The target was the C-terminal domain of glutathione S-transferase U25 from Arabidopsis thaliana.

Target sequence: DPYQRAQAKFWGDFIDKKVYASARLIWGAKGEEHEAGKKEFIEILKTLESELGDKTYFGGETFGYVDIALIGFYSWFEAYEKFGSFSIEAECPKLIAWGKRCVERESVAKSLPDSEKIIKF

Starting antibody Fv, numbered sequentially along each chain: VH: QVQLVQSGAEVKKPGASVKVSCKASGYFFTLYFTNWVRQATGQGLEWMGWIQPFIDEMGYAQKFQGRVTMTRNTSISTAYMELSSLRSEDTAVYYCARPGGLFSPLAFGYWGQGTTVTVSS VL: QSVLTQPPSVSAAPGQKVTISCSGSSSNIGSHPVSWYQQLPGTAPKLLIYDNDKRASGIPDRFSGSKSGTSATLGITGLQTGDEADYYCGTRDTSLSLPAVFGGGTKLTVL

Modelled complex:
Amino acid sequence: DPYQRAQAKFWGDFIDKKVYASARLIWGAKGEEHEAGKKEFIEILKTLESELGDKTYFGGETFGYVDIALIGFYSWFEAYEKFGSFSIEAECPKLIAWGKRCVERESVAKSLPDSEKIIKF
Amino acid sequence: QVQLVQSGAEVKKPGASVKVSCKASGYFFTLYFTNWVRQATGQGLEWMGWIQPFIDEMGYAQKFQGRVTMTRNTSISTAYMELSSLRSEDTAVYYCARPGGLFSPLAFGYWGQGTTVTVSS
Amino acid sequence: QSVLTQPPSVSAAPGQKVTISCSGSSSNIGSHPVSWYQQLPGTAPKLLIYDNDKRASGIPDRFSGSKSGTSATLGITGLQTGDEADYYCGTRDTSLSLPAVFGGGTKLTVL
Repeated sequence: DPYQRAQAKFWGDFIDKKVYASARLIWGAKGEEHEAGKKEFIEILKTLESELGDKTYFGGETFGYVDIALIGFYSWFEAYEKFGSFSIEAECPKLIAWGKRCVERESVAKSLPDSEKIIKF
Repeated sequence: QVQLVQSGAEVKKPGASVKVSCKASGYFFTLYFTNWVRQATGQGLEWMGWIQPFIDEMGYAQKFQGRVTMTRNTSISTAYMELSSLRSEDTAVYYCARPGGLFSPLAFGYWGQGTTVTVSS
Repeated sequence: QSVLTQPPSVSAAPGQKVTISCSGSSSNIGSHPVSWYQQLPGTAPKLLIYDNDKRASGIPDRFSGSKSGTSATLGITGLQTGDEADYYCGTRDTSLSLPAVFGGGTKLTVL
């Protein structure tokens, strides 16, 4: 289905070109470039939080494809906070709550890397 | 506040083309599909197509394939719909519409005010 | 001539209840979420219901939606004169490859 394929391509490209690109600046850049990357990353998270709203999952009441695409990202939040010196919970408390809900699912918990292993990278 | 503001009314002769604009504000324009829907006087709603502005991909209803082109300019958050080889049957109000959220693409939560296109000889 | 069939009109008195049906097939309503839209005279459509039974933001609870098999229903209780409008169901149709298809619309008159 062309519509479903375009949506999957959008999420893949968005994560790669916007989310990871801005996150890389938090880790690897300094000065003005680091601050710009951090600002863009926080804006992206705030946008995602606004789309989540009060829903249990991005797909509504059920854990769906978009939640799967984004939850791997949650495992990296602690590293981003450490290298960027900011609090995601302060900026986006609903995303943190969402991430906690998702990782309480047995299937998700088994498939995610430990945040301690991510940080040592 | 999410807004979609469309260009003004157009009067065209048969055989001409029309290009309707839809300027988005209050949200990240590239995050959402933009849909186009038309409505002839006293008639129902007819879906024409979508564009995903981030990946610059589009899909059109078969009825309009070959006559419609959907484009966008991300720097000014504006989507466009161009319909060529106009006929009197194309006289309608043309709407741009956006899903209410990223994850309910079949539910158009935000609509432009509509652009009346009149095709008469 | 839409693949989604709605009655052309319904009417009821203020304060009463009305339902509006939307009949389709397994390739649309039977397989995909249904939305409902209100269109007041001279205005753009407004989303009332999405995902079969969820109210859009700001929509009062006297509007409700449901779906059974290949049919969907919009319910409106406590009718007000401001509810006079055209109402459309919408969903996806996989056999026609339409991400969005709308019913023919139902004119509600509040008498």

All structures and binding outcomes here were computed predictions, with no affinity measurements behind them.

The first candidate made the swap heavy F28H in CDR-H1, where the phenylalanine had rested against target T47. Predicted binding was slightly stronger, and this became the current lead. The histidine kept that contact and added a hydrogen bond to the threonine, so a polar ring probably suited the neighboring hydroxyl.

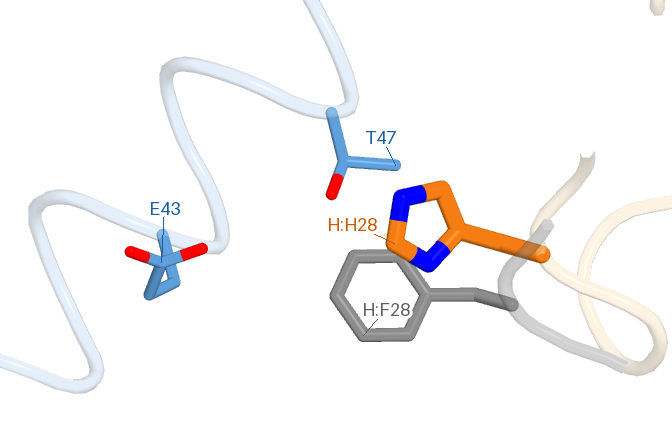
Heavy F28H, with the old side chain in gray, the new one in orange, and target E43 and T47 in blue. The close-ups each come from a single predicted structure, whose polar contacts are dashed; a bond that most other predictions lack is treated as absent in the text.

The second candidate combined heavy F103L and P105F in CDR-H3, where the old residues had touched target V66 and Y3, respectively. The predicted effect was about neutral, and neither swap was kept. The leucine reached target W11, E51, F58 and V66 and made a backbone hydrogen bond to E51, while the new phenylalanine stayed on target Y3. However, heavy H28 left target T47 and heavy Y32 lost its hydrogen bond to target E51, which may have offset the additions.

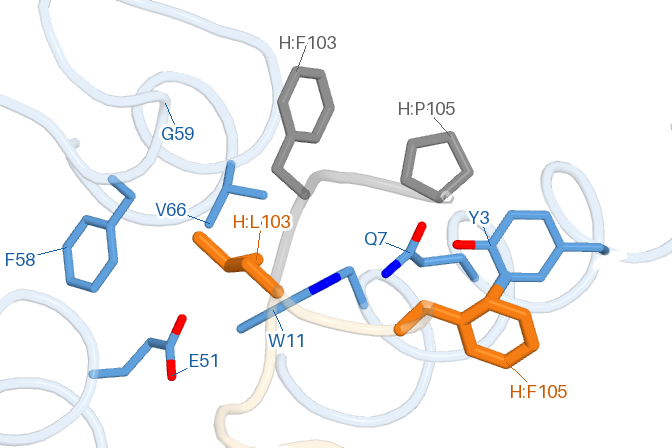
Heavy F103L and P105F with target Y3, W11, E51, F58 and V66.

Next, heavy P105F was paired with heavy H28I. The proline had lain against target Y3, and the histidine had hydrogen-bonded to target T47. This candidate slightly outperformed the current lead in silico, and both swaps were carried forward. Heavy I28 settled against target E43 and I44, and heavy F105 covered target Y3 and Q4. Added nonpolar contact may have outweighed the hydrogen bonds lost at heavy positions 28 and 32, though neither swap could be credited alone.

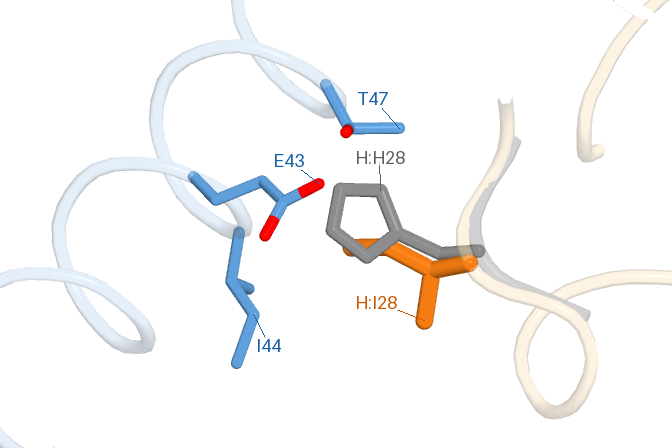
Heavy H28I near target E43, I44 and T47, with the old binder laid onto the new pose.

The fourth candidate carried heavy T30M and L31W in CDR-H1 and heavy F54V in CDR-H2. The threonine had only grazed target F10, whereas the leucine had met target F10, F14 and T47, and the phenylalanine target F10, D13, F14 and K17. A large predicted loss followed, and the swaps were dropped. The antibody could not be placed reliably, leaving its new contacts unknown. Tryptophan may have crowded the target's aromatic patch, or valine may have left it uncovered.

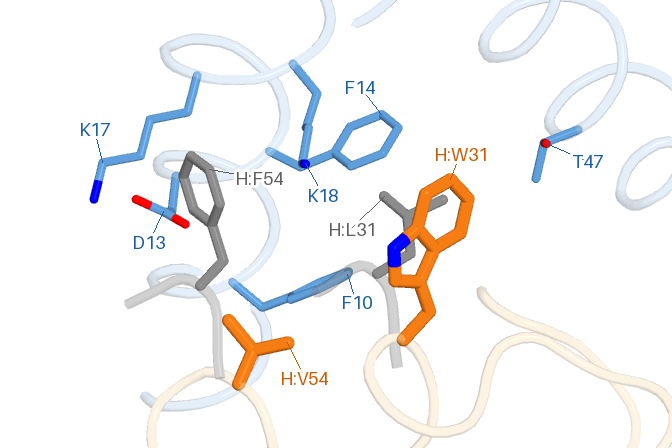
Heavy L31W and F54V with target F10, D13, F14, K17 and T47.

Heavy L31M then came alone, replacing the same leucine on target F10, F14 and T47. Predicted binding was much stronger, making this the current lead. Methionine kept those partners and also reached target W11. Its long, unbranched side chain plausibly fitted more deeply among the aromatic rings, which tend to interact well with polarizable sulfur.

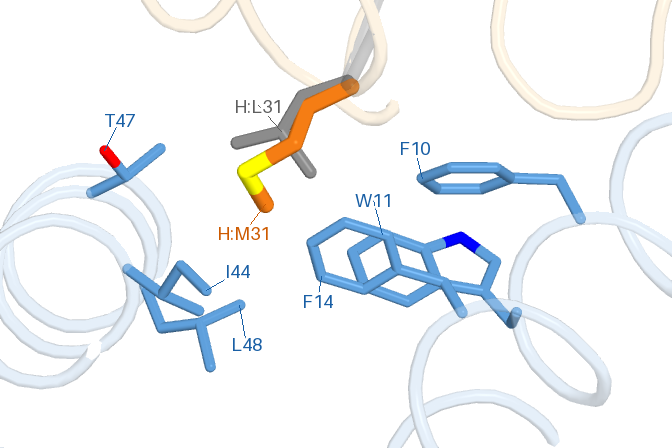
Heavy L31M among target F10, W11, F14 and T47.

The sixth candidate joined heavy I55G in CDR-H2, heavy L102K in CDR-H3 and light R92Q in CDR-L3. The isoleucine had lain across target A6, K9, F10 and D13. The leucine had touched target W11 and E51, with backbone hydrogen bonds to target Q7 and E51, and the arginine had formed a salt bridge with target D1. The predicted effect was strongly negative, so the current lead stood. No dependable model of the complex emerged. Lost nonpolar surface, a charge in a greasy site and a broken ion pair were all possible causes that could not be separated.

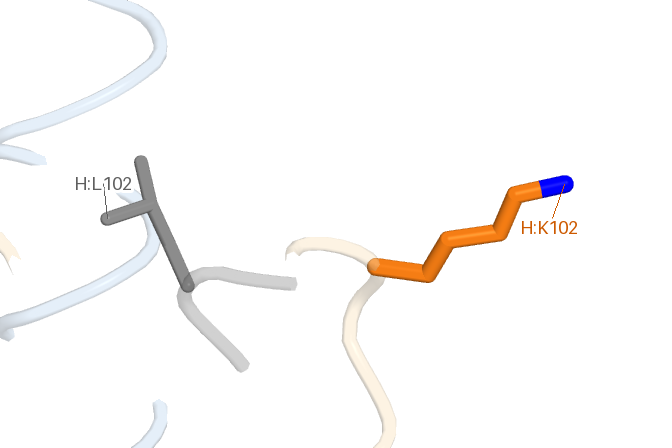
Heavy L102K, with the old binder laid onto the new pose and no target residue near enough to draw.

Heavy I28N and I55Q put amides in place of two isoleucines, the first on target E43 and I44 and the second on target A6, K9, F10 and D13. This candidate underperformed by a wide margin in silico and was set aside. The asparagine only skimmed the target, while the glutamine touched target F10 and hydrogen-bonded to target D13. Nearby, heavy M31 shifted off target F10, and heavy F33 lost target Y3 and A6. New hydrogen bonding apparently could not replace a close nonpolar fit against the helices.

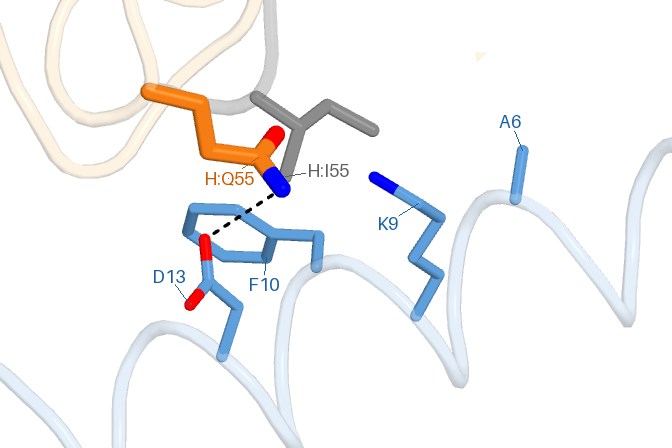
Heavy I55Q beside target A6, K9, F10 and D13.

The eighth candidate changed only heavy Q52W, at a CDR-H2 glutamine that had leaned on target F10. Predicted binding was far weaker, and the glutamine stayed. The binding orientation was too uncertain for contacts to be read, but the bulky indole probably had too little room.

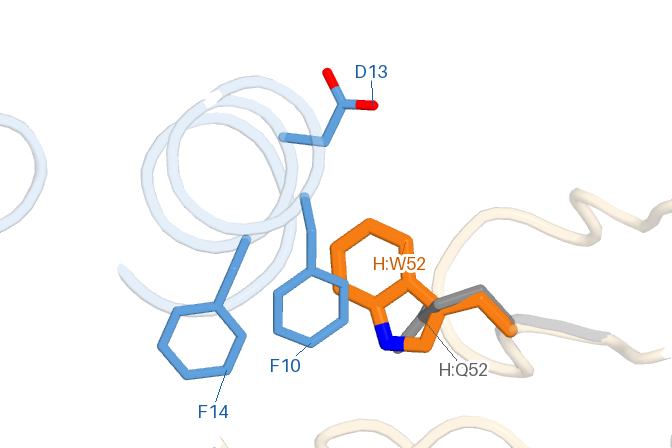
Heavy Q52W near target F10, D13 and F14, with the old binder laid onto the new pose.

In the same loop, heavy W50Y replaced a tryptophan that had covered target P2, Y3 and A6. The result was a predicted loss, and the swap was not kept. Tyrosine still touched target Y3 and A6 and hydrogen-bonded to the backbone of target P2. However, heavy I55 lost target A6, and heavy E57 lost its salt bridge to target K9. The smaller ring may have supported this loop less well, despite new backbone hydrogen bonds from CDR-H3.

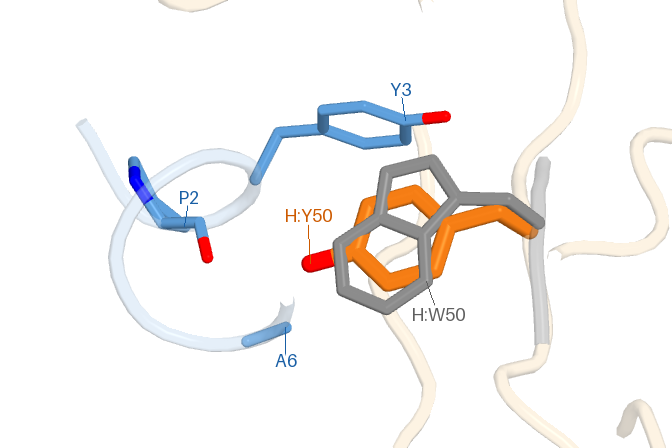
Heavy W50Y with target P2, Y3 and A6.

The tenth candidate paired heavy T30Y with heavy G100A in CDR-H3. The threonine had just brushed target F10, and the glycine had no lasting partner. Predicted binding was essentially unchanged, and the current lead remained. The tyrosine lay against target F14 and K18 and hydrogen-bonded to target E40, while the alanine found no steady partner. The contacts did not explain why this broader interface brought no benefit.

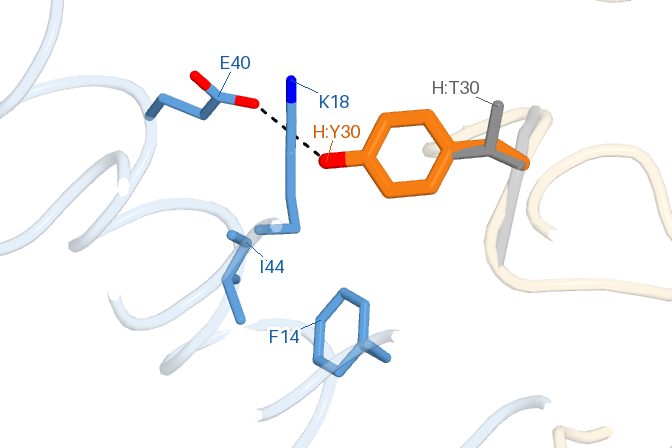
Heavy T30Y with target F14, K18, E40 and I44.

Heavy E57V, heavy F103L and light S97G came together next. The CDR-H2 glutamate had formed a salt bridge with target K9, the phenylalanine had sat against target W11, E51, F58 and V66, and the CDR-L3 serine had made no consistent contact. A slight predicted gain carried all three into the current lead. The valine only grazed target A6, the leucine kept the phenylalanine's partners, and the glycine remained unengaged. The salt bridge thus seemed dispensable, and leucine may have fitted the largely hydrophobic patch more easily, although no swap was isolated.

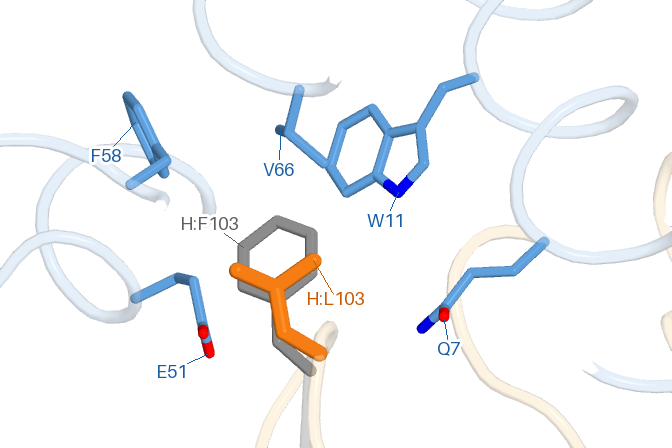
Heavy F103L among target W11, E51, F58 and V66.

The twelfth candidate, heavy I28G, removed the side chain resting on target E43 and I44. Its predicted effect was sharply negative, and the isoleucine was retained. Glycine made no stable contact, heavy Y32 lost target T47, and heavy L103 lost target V66. A substantial side chain here, whether phenylalanine, histidine or isoleucine, probably braced CDR-H1 against the helix, and glycine may also have loosened the loop.

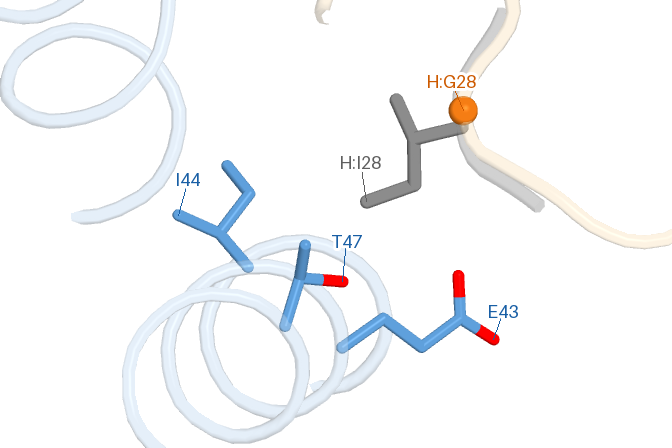
Heavy I28G beside target E43, I44 and T47.

Heavy Y32W in CDR-H1 was then combined with light T94D in CDR-L3. The tyrosine had touched target T47, and the threonine had no regular partner. This candidate ran about level with the current lead in silico and was not adopted. The tryptophan only skimmed target T47, the aspartate stayed unengaged, and heavy F54 picked up target K18. The tyrosine's contact may therefore have contributed little.

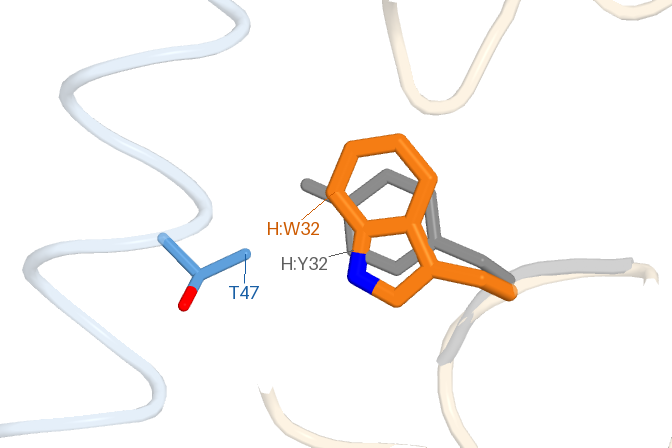
Heavy Y32W next to target T47.

The fourteenth candidate carried heavy D56E and L103F. The CDR-H2 aspartate had made no persistent contact, while the leucine had met target W11, E51, F58 and V66. Predicted binding was weaker, and both swaps were discarded. The glutamate gained no partner, and the phenylalanine kept the patch except for target E51. Heavy I28, Y32 and I55 lost target I44, T47 and A6, respectively. The larger ring may have nudged the other loops, though heavy D56E could also have mattered.

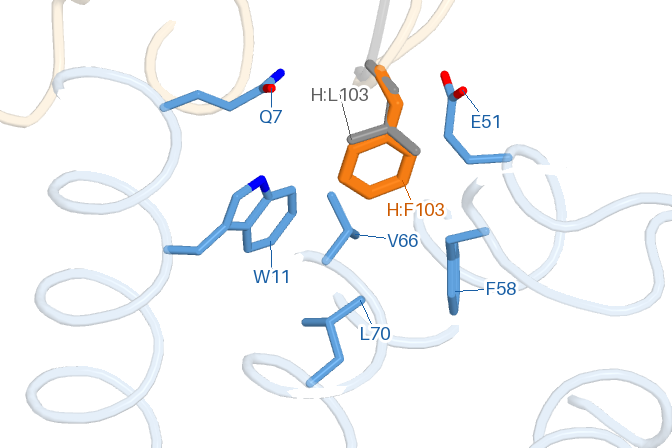
Heavy L103F among target W11, E51, F58, V66 and L70.

The best design overall was the eleventh candidate, which differed from the start by heavy F28I, L31M, E57V, F103L and P105F and light S97G. It far outperformed the starting antibody in silico, and its interface was modelled with confidence.

Final sequence: VH: QVQLVQSGAEVKKPGASVKVSCKASGYIFTMYFTNWVRQATGQGLEWMGWIQPFIDVMGYAQKFQGRVTMTRNTSISTAYMELSSLRSEDTAVYYCARPGGLLSFLAFGYWGQGTTVTVSS VL: QSVLTQPPSVSAAPGQKVTISCSGSSSNIGSHPVSWYQQLPGTAPKLLIYDNDKRASGIPDRFSGSKSGTSATLGITGLQTGDEADYYCGTRDTSLGLPAVFGGGTKLTVL

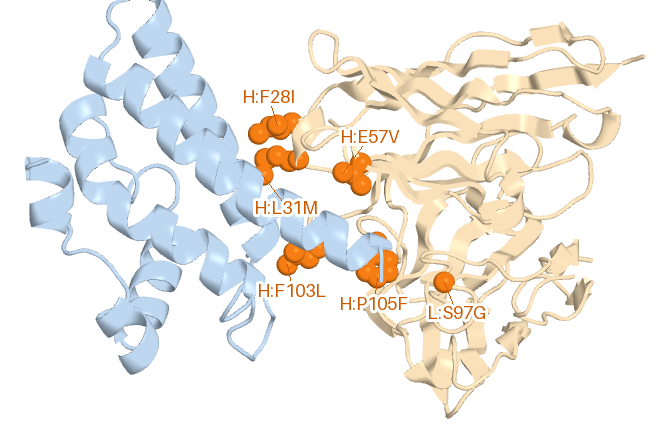
The final complex, with the target in pale blue, the antibody in pale orange, and side chains that differ from the start as orange spheres.

Overall, the predictions favored a mostly nonpolar heavy-chain surface fitted closely to the target's helices. The clearest preferences were flexible methionine at heavy 31, by target F10 and F14, and a substantial side chain such as isoleucine at heavy 28, on target E43 and I44. Heavy 50 favored tryptophan over tyrosine, and heavy 52 glutamine over tryptophan. Evidence from combined swaps was less direct, but it supported heavy F54 and I55 around target F10, leucines at heavy 102 and 103 around target W11, heavy F105 on target Y3, and light R92 paired with target D1. The predictions disfavored glycine at heavy 28, added bulk at heavy 52, and combinations that shrank heavy 54 or 55 or made heavy 55 or 102 polar. Extra hydrogen bonds gave no reliable predicted gain, particularly when they came at the cost of nonpolar fit.